The target was an HTH asnC-type domain-containing protein, or possibly one domain of it: MDSSRFDNVDDIDSRILQILAADPRAPYSEIAAQLEEAGYEMSTEGIRYRVSNLLEMTTVFFLLDPENVSWEIVRIAVEAVDEPGAKDATFDRLAEMRFWHVVRGIGTYDVYAVGMAPTLREIDELVTAIEEYEMVERVDHIVVTDRESNMDDYYMAPEYE

The starting binder was a nanobody (VHH): EVQLVESGGGLVQPGGSLRLSCAASGFTFSRSSMPWVRQAPGKGLEWVATIDPGGSQTFYVDSVKGRFTISRDNAKKSLYLQMNSLRAEDTAVYYCKRGRGIFGKNVIIILHDGYRGQGTLVTVSS

The predicted pose of the binder on its target:
Amino acid sequence: MDSSRFDNVDDIDSRILQILAADPRAPYSEIAAQLEEAGYEMSTEGIRYRVSNLLEMTTVFFLLDPENVSWEIVRIAVEAVDEPGAKDATFDRLAEMRFWHVVRGIGTYDVYAVGMAPTLREIDELVTAIEEYEMVERVDHIVVTDRESNMDDYYMAPEYE
Amino acid sequence: EVQLVESGGGLVQPGGSLRLSCAASGFTFSRSSMPWVRQAPGKGLEWVATIDPGGSQTFYVDSVKGRFTISRDNAKKSLYLQMNSLRAEDTAVYYCKRGRGIFGKNVIIILHDGYRGQGTLVTVSS
């Protein structure tokens, strides 16, 4: 009675998806090696069949990797004015702009966004456009110069119970 | 068993609006990523939009950004797609699907359930 299971994948398929999530360009020989470490022996042809079928039942979003792109990256935190509906209006405004990621939440700031542009001038134009919106009380931002990501090996556990 | 029932399609002129709905049952809706996909006549399935389980993250194919808004109501087990500024190329049968997200550093993979309901037809024509 596990209605949360997906009938169209098995344990091997789930492991292949985890491998591809970690490295979407993994060659079939690398997938085979990781499967063998997990106790599954499978030919490259068998892996090709499974990957082909999985691609038909998935949607894949490739996110820009800031470390491999020469664009400037800004993280923006926005406080809306203290008026009814201002938080929603601010969120909707930023969602219409060129942000990669826009989040609203609870905390010190009402809306958080991550943006990219080819130049610092364009970053400044994005920040200025937000500052000029009448529902915005305050904008804080940081232009990313460096980052460290040591958590790449952690992602969601298998969903099968 | 998983059931997904799409509704809200119809005939609309270019520039018009429609709101699609998807009623879900048979699984834990609040724990599932929920994509909308569409199939234009003579074409394969095209992914349109996805919303995460909590509703805080949304993703759209480039051709609909700024025009379509995906949303969900977990208490009512319902998924929505507000479609504005409709164009002829939006003509398709629209389906919601149950999804499961697998997250990597530079990629998000949404596994779609094999189940597909009847869909709801959207026709954009002058």

Residues are numbered sequentially along each chain, not by an antibody scheme. All structures and binding changes here were predicted by computation, and none was observed.

The site centred on a target strand running through Thr59 and Phe61. The binder's CDR3 lay alongside it, with Asn106, Ile108, Ile110 and His112 making backbone hydrogen bonds to target Leu63, Phe61, Thr59 and Met57, respectively. The intervening side chains faced a largely hydrophobic target surface that included Phe6, Leu17 and Ala21.

V107Y changed a CDR3 valine that sat against target Ala21, Pro24 and Phe62. The mutant was predicted to associate far less readily than the starting design, which remained the template, the best design so far. It had no reliable pose, but a phenol ring may have been too large for the valine's space.

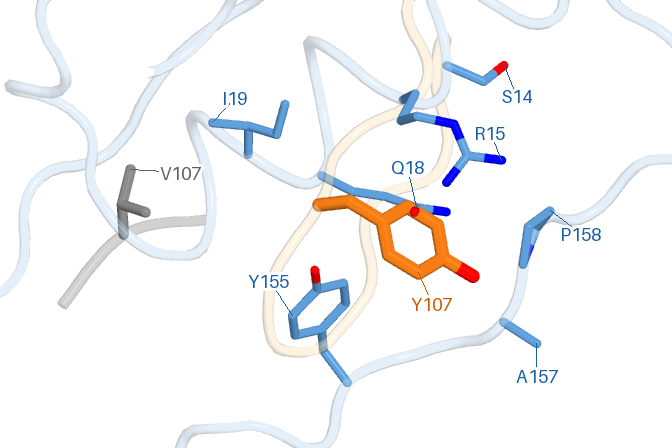
V107Y overlaid on the template's pose, with the old side chain gray, the new one orange and target residues, including Ser14, Gln18 and Tyr155, blue. Only one of the repeated predictions is pictured each time, with dashes for its possible hydrogen bonds; the discussion ignores those that don't recur across predictions.

L111F replaced a CDR3 leucine nestled among target Phe6, Val9, Leu17, Met57 and Thr58. The prediction was that it greatly impaired binding. Its new contacts were uncertain, though a rigid ring plausibly fitted this hollow less well than a branched chain.

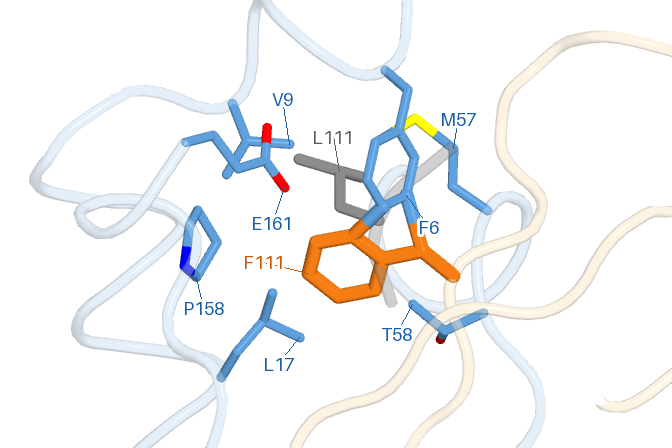
L111F among target Phe6, Val9, Leu17, Met57 and Thr58.

D113A removed the carboxylate from a CDR3 residue resting on target Phe6. Had it been adopted, the expected hold on the target would have been much weaker. The complex could not be modelled with confidence, and the Phe6 contact alone did not explain so large a loss.

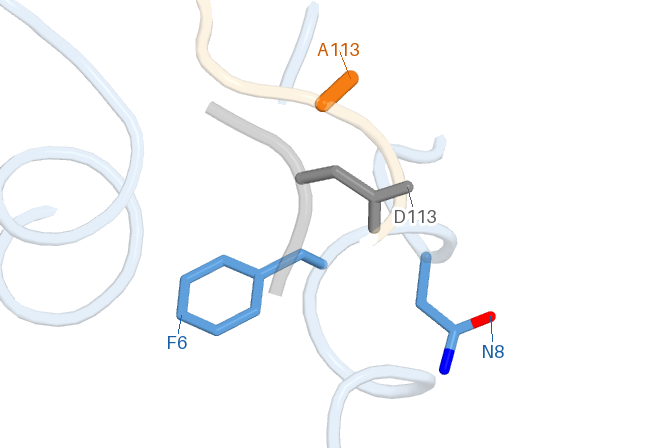
D113A beside target Phe6 and Asn8.

N106W put an indole on the CDR3 residue whose backbone paired with target Leu63. This mutant was computed to associate much less readily than the template. No dependable pose emerged, and the added bulk may have disturbed the backbone pairing.

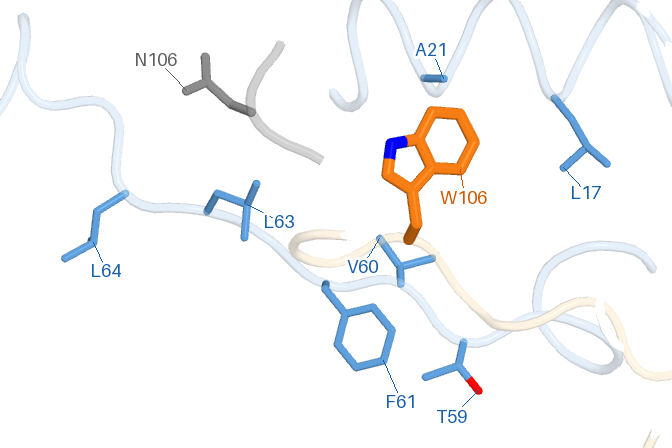
N106W overlaid on the template's pose, near target Phe61, Leu63 and Leu64.

H112L altered a CDR3 histidine that lay against target Met57, hydrogen-bonded to Thr59 and used its backbone to bond to Asn8 and Met57. In the model, it severely impaired binding. The mutant's placement was unresolved, but a leucine side chain cannot hydrogen-bond, so losing the Thr59 link was a possible cause.

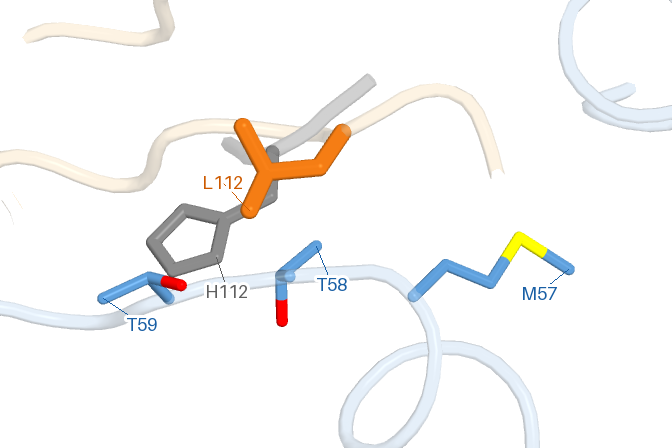
H112L next to target Met57, Thr58 and Thr59.

I102L exchanged a CDR3 isoleucine touching target Leu17 for its isomer. With it in place, the target was predicted to be held far more weakly. There was no trustworthy structure to explain this, although isoleucine's branching near the backbone may have helped shape the loop.

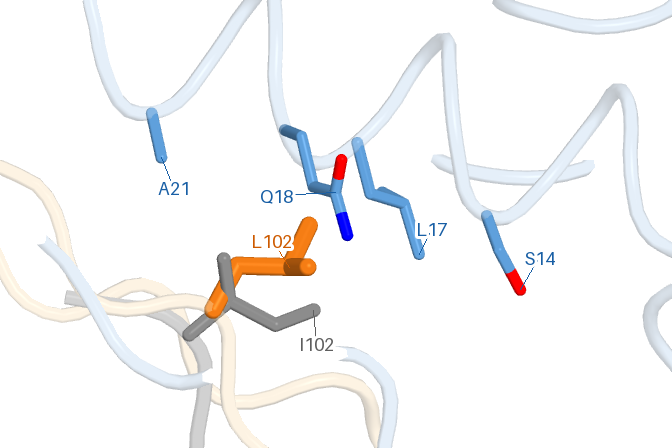
I102L overlaid on the template's pose, near target Ser14, Leu17, Gln18 and Ala21.

F59Y added a hydroxyl to the CDR2 ring that met target Phe61. Modelled association was far poorer than the template's. The pose was too uncertain to read, but a polar group may have been costly at this nonpolar contact.

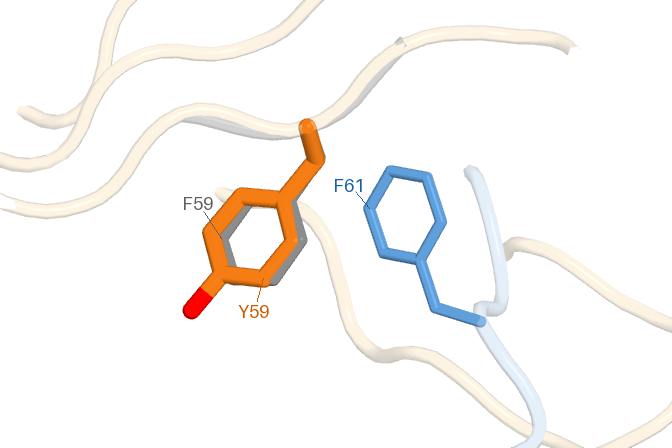
F59Y overlaid on the template's pose, beside target Phe61.

K105P replaced a CDR3 lysine that only grazed target Ala21 and Leu63. It was predicted to improve binding, and this mutant became the template. Pro105 settled against target Trp100, while binder Phe103 gained contact with target Trp71. Proline restricts the backbone and sits well on aromatic rings, so it may have both steadied the loop and added packing.

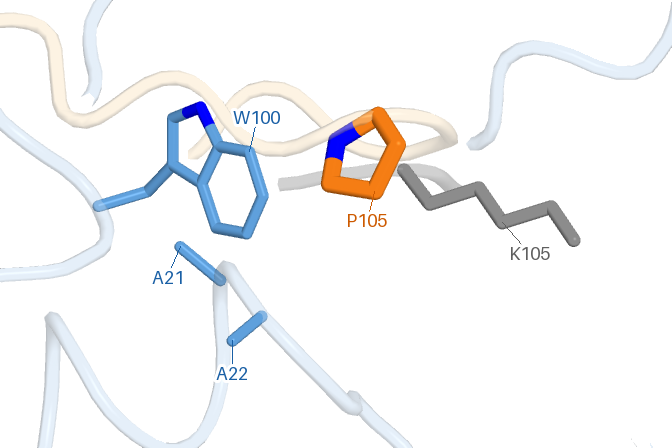
K105P near target Ala21, Ala22 and Trp100, with the earlier binder overlaid on the new pose.

F59Y was then made on the Pro105 template, where binder Phe59 still touched target Phe61. Had it been kept, the computed grip on the target would have been far weaker. Tyr59 still reached Phe61, but binder Gln57 lost contact with target Trp71, and binder Phe103 with target Met116. Accommodating the hydroxyl may have shifted the binder, and both backgrounds favored phenylalanine.

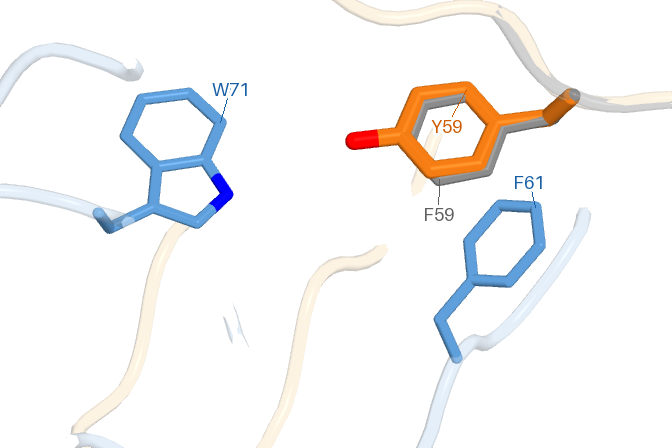
F59Y near target Phe61 and Trp71, with the template overlaid on the mutant's pose.

S33F enlarged a CDR1 serine that had no consistent contact with the target. The mutant was predicted to associate more readily and became the template, now carrying S33F/K105P. Phe33 lay against target Trp71, suggesting that its ring bridged a gap that serine could not.

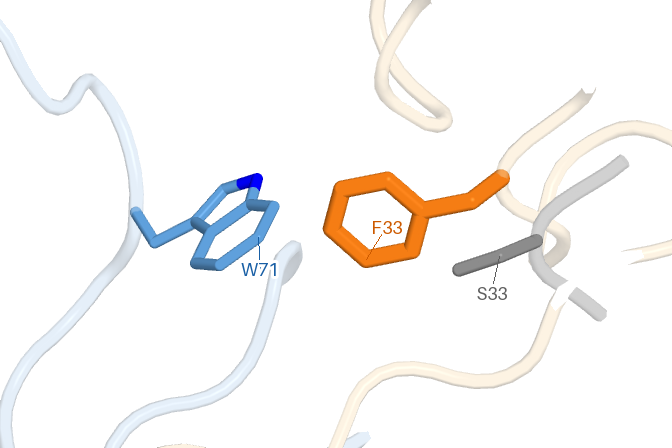
S33F beside target Trp71.

D113N swapped the CDR3 aspartate next to target Phe6 for a neutral amide of similar shape. It sharply impaired predicted binding and left no credible pose. Taken with D113A, this suggested that the negative charge mattered, perhaps for loop conformation, although no salt bridge to the target accounted for it.

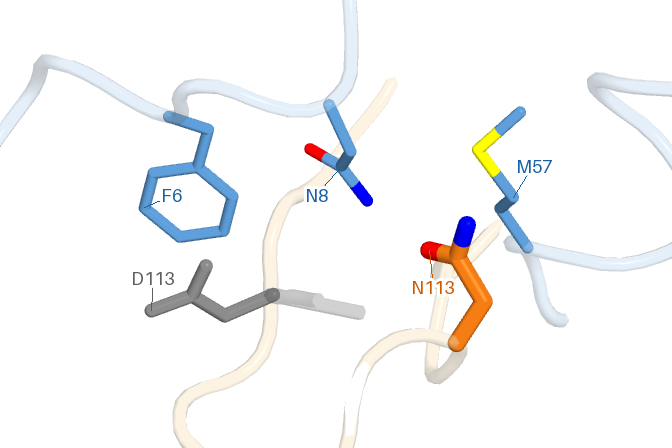
D113N overlaid on the template's pose, near target Phe6, Asn8 and Met57.

R100Q neutralized a CDR3 arginine that touched target Phe6 and lay near the like charge of target Arg98. The target was expected to be held about as tightly, and the template stayed unchanged. Gln100 kept the Phe6 contact, which may have mattered more than the charge.

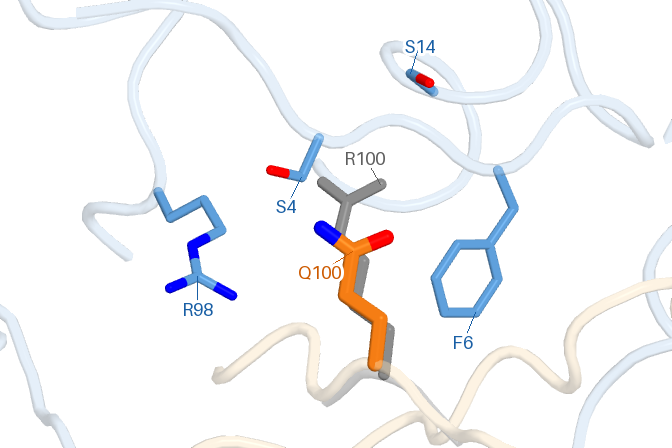
R100Q among target Ser4, Phe6, Ser14 and Arg98.

P53I replaced a CDR2 proline that contacted target Trp71 and Pro118. It made little difference to computed binding and was not carried forward. Ile53 touched only Pro118, and binder Arg31 lost its salt bridge to target Glu125. The contacts did not show why these losses cost so little.

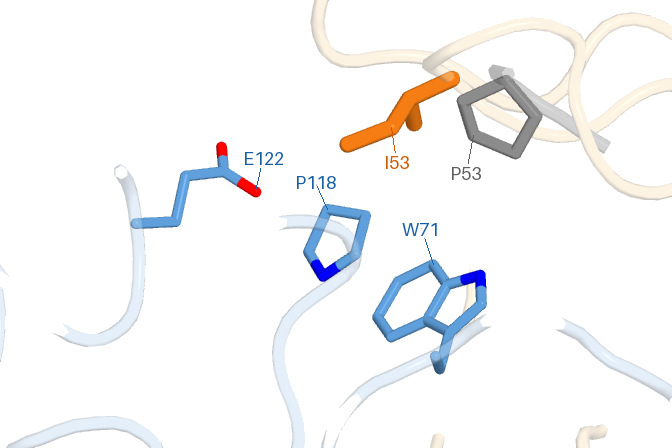
P53I near target Trp71, Pro118 and Glu122.

F33N put a small polar amide in place of the CDR1 ring on target Trp71. The mutant was predicted to associate far less readily than the template. Like the original serine, Asn33 made no lasting contact, supporting the inference that reaching Trp71 was what counted here.

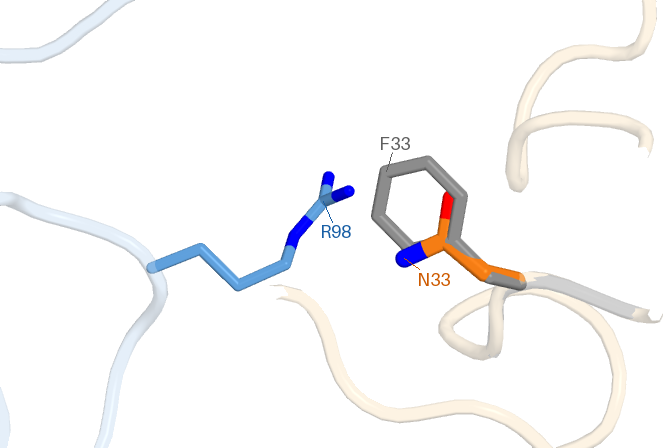
F33N with target Arg98, the template overlaid on the mutant's pose.

L111Y introduced a phenol where the CDR3 leucine met target Phe6, Val9, Leu17, Met57 and Thr58. Had it been adopted, the modelled hold would have been much weaker. The binder could not be placed reliably. Since phenylalanine had also fared badly, ring size or shape was a likelier cause than the hydroxyl alone.

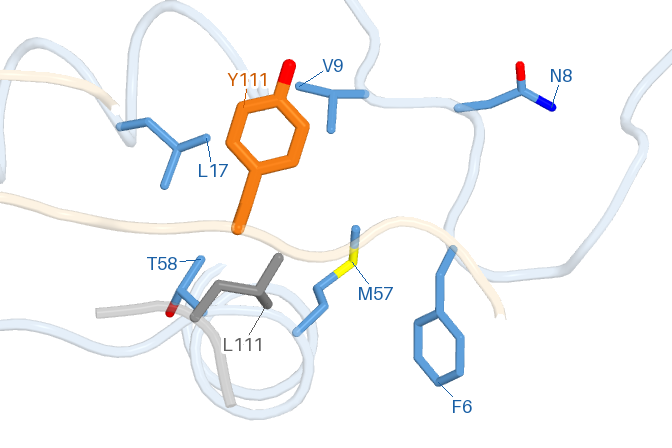
L111Y among target Phe6, Val9, Leu17, Met57 and Thr58.

The best design overall was S33F/K105P: EVQLVESGGGLVQPGGSLRLSCAASGFTFSRSFMPWVRQAPGKGLEWVATIDPGGSQTFYVDSVKGRFTISRDNAKKSLYLQMNSLRAEDTAVYYCKRGRGIFGPNVIIILHDGYRGQGTLVTVSS

It was predicted to bind far better than the starting design, with moderate confidence in the modelled interface.

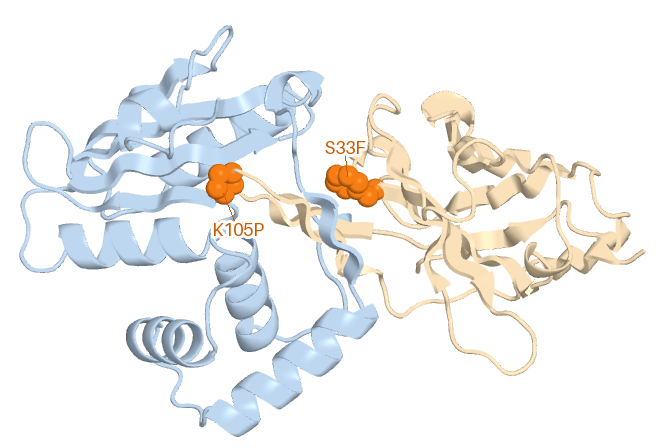
The whole S33F/K105P complex, with the target pale blue, the binder pale orange and the mutated side chains as orange spheres.

The predictions favored a binder whose CDR3 paired with the target's strand through residues 106 to 112 and presented branched aliphatic side chains to the adjacent surface. Binder Val107 and Leu111 were preferred to the aromatics tried, and Ile102 even to leucine. Binder Ile108, Ile109, Ile110, Trp47 and Arg98 also formed part of the interface but were not varied. Around this core, the predictions favored proline at binder position 105 against target Trp100, phenylalanine at 33 against target Trp71, and phenylalanine at 59 against target Phe61. Binder positions 100 and 53 each tolerated the substitution tried, without gain. The changes to avoid in the binder, on these predictions, were bulky rings at 106, 107 or 111, a hydroxyl on the ring at 59, a small polar residue at 33, and loss of either the hydrogen-bonding side chain of His112 or the carboxylate of Asp113.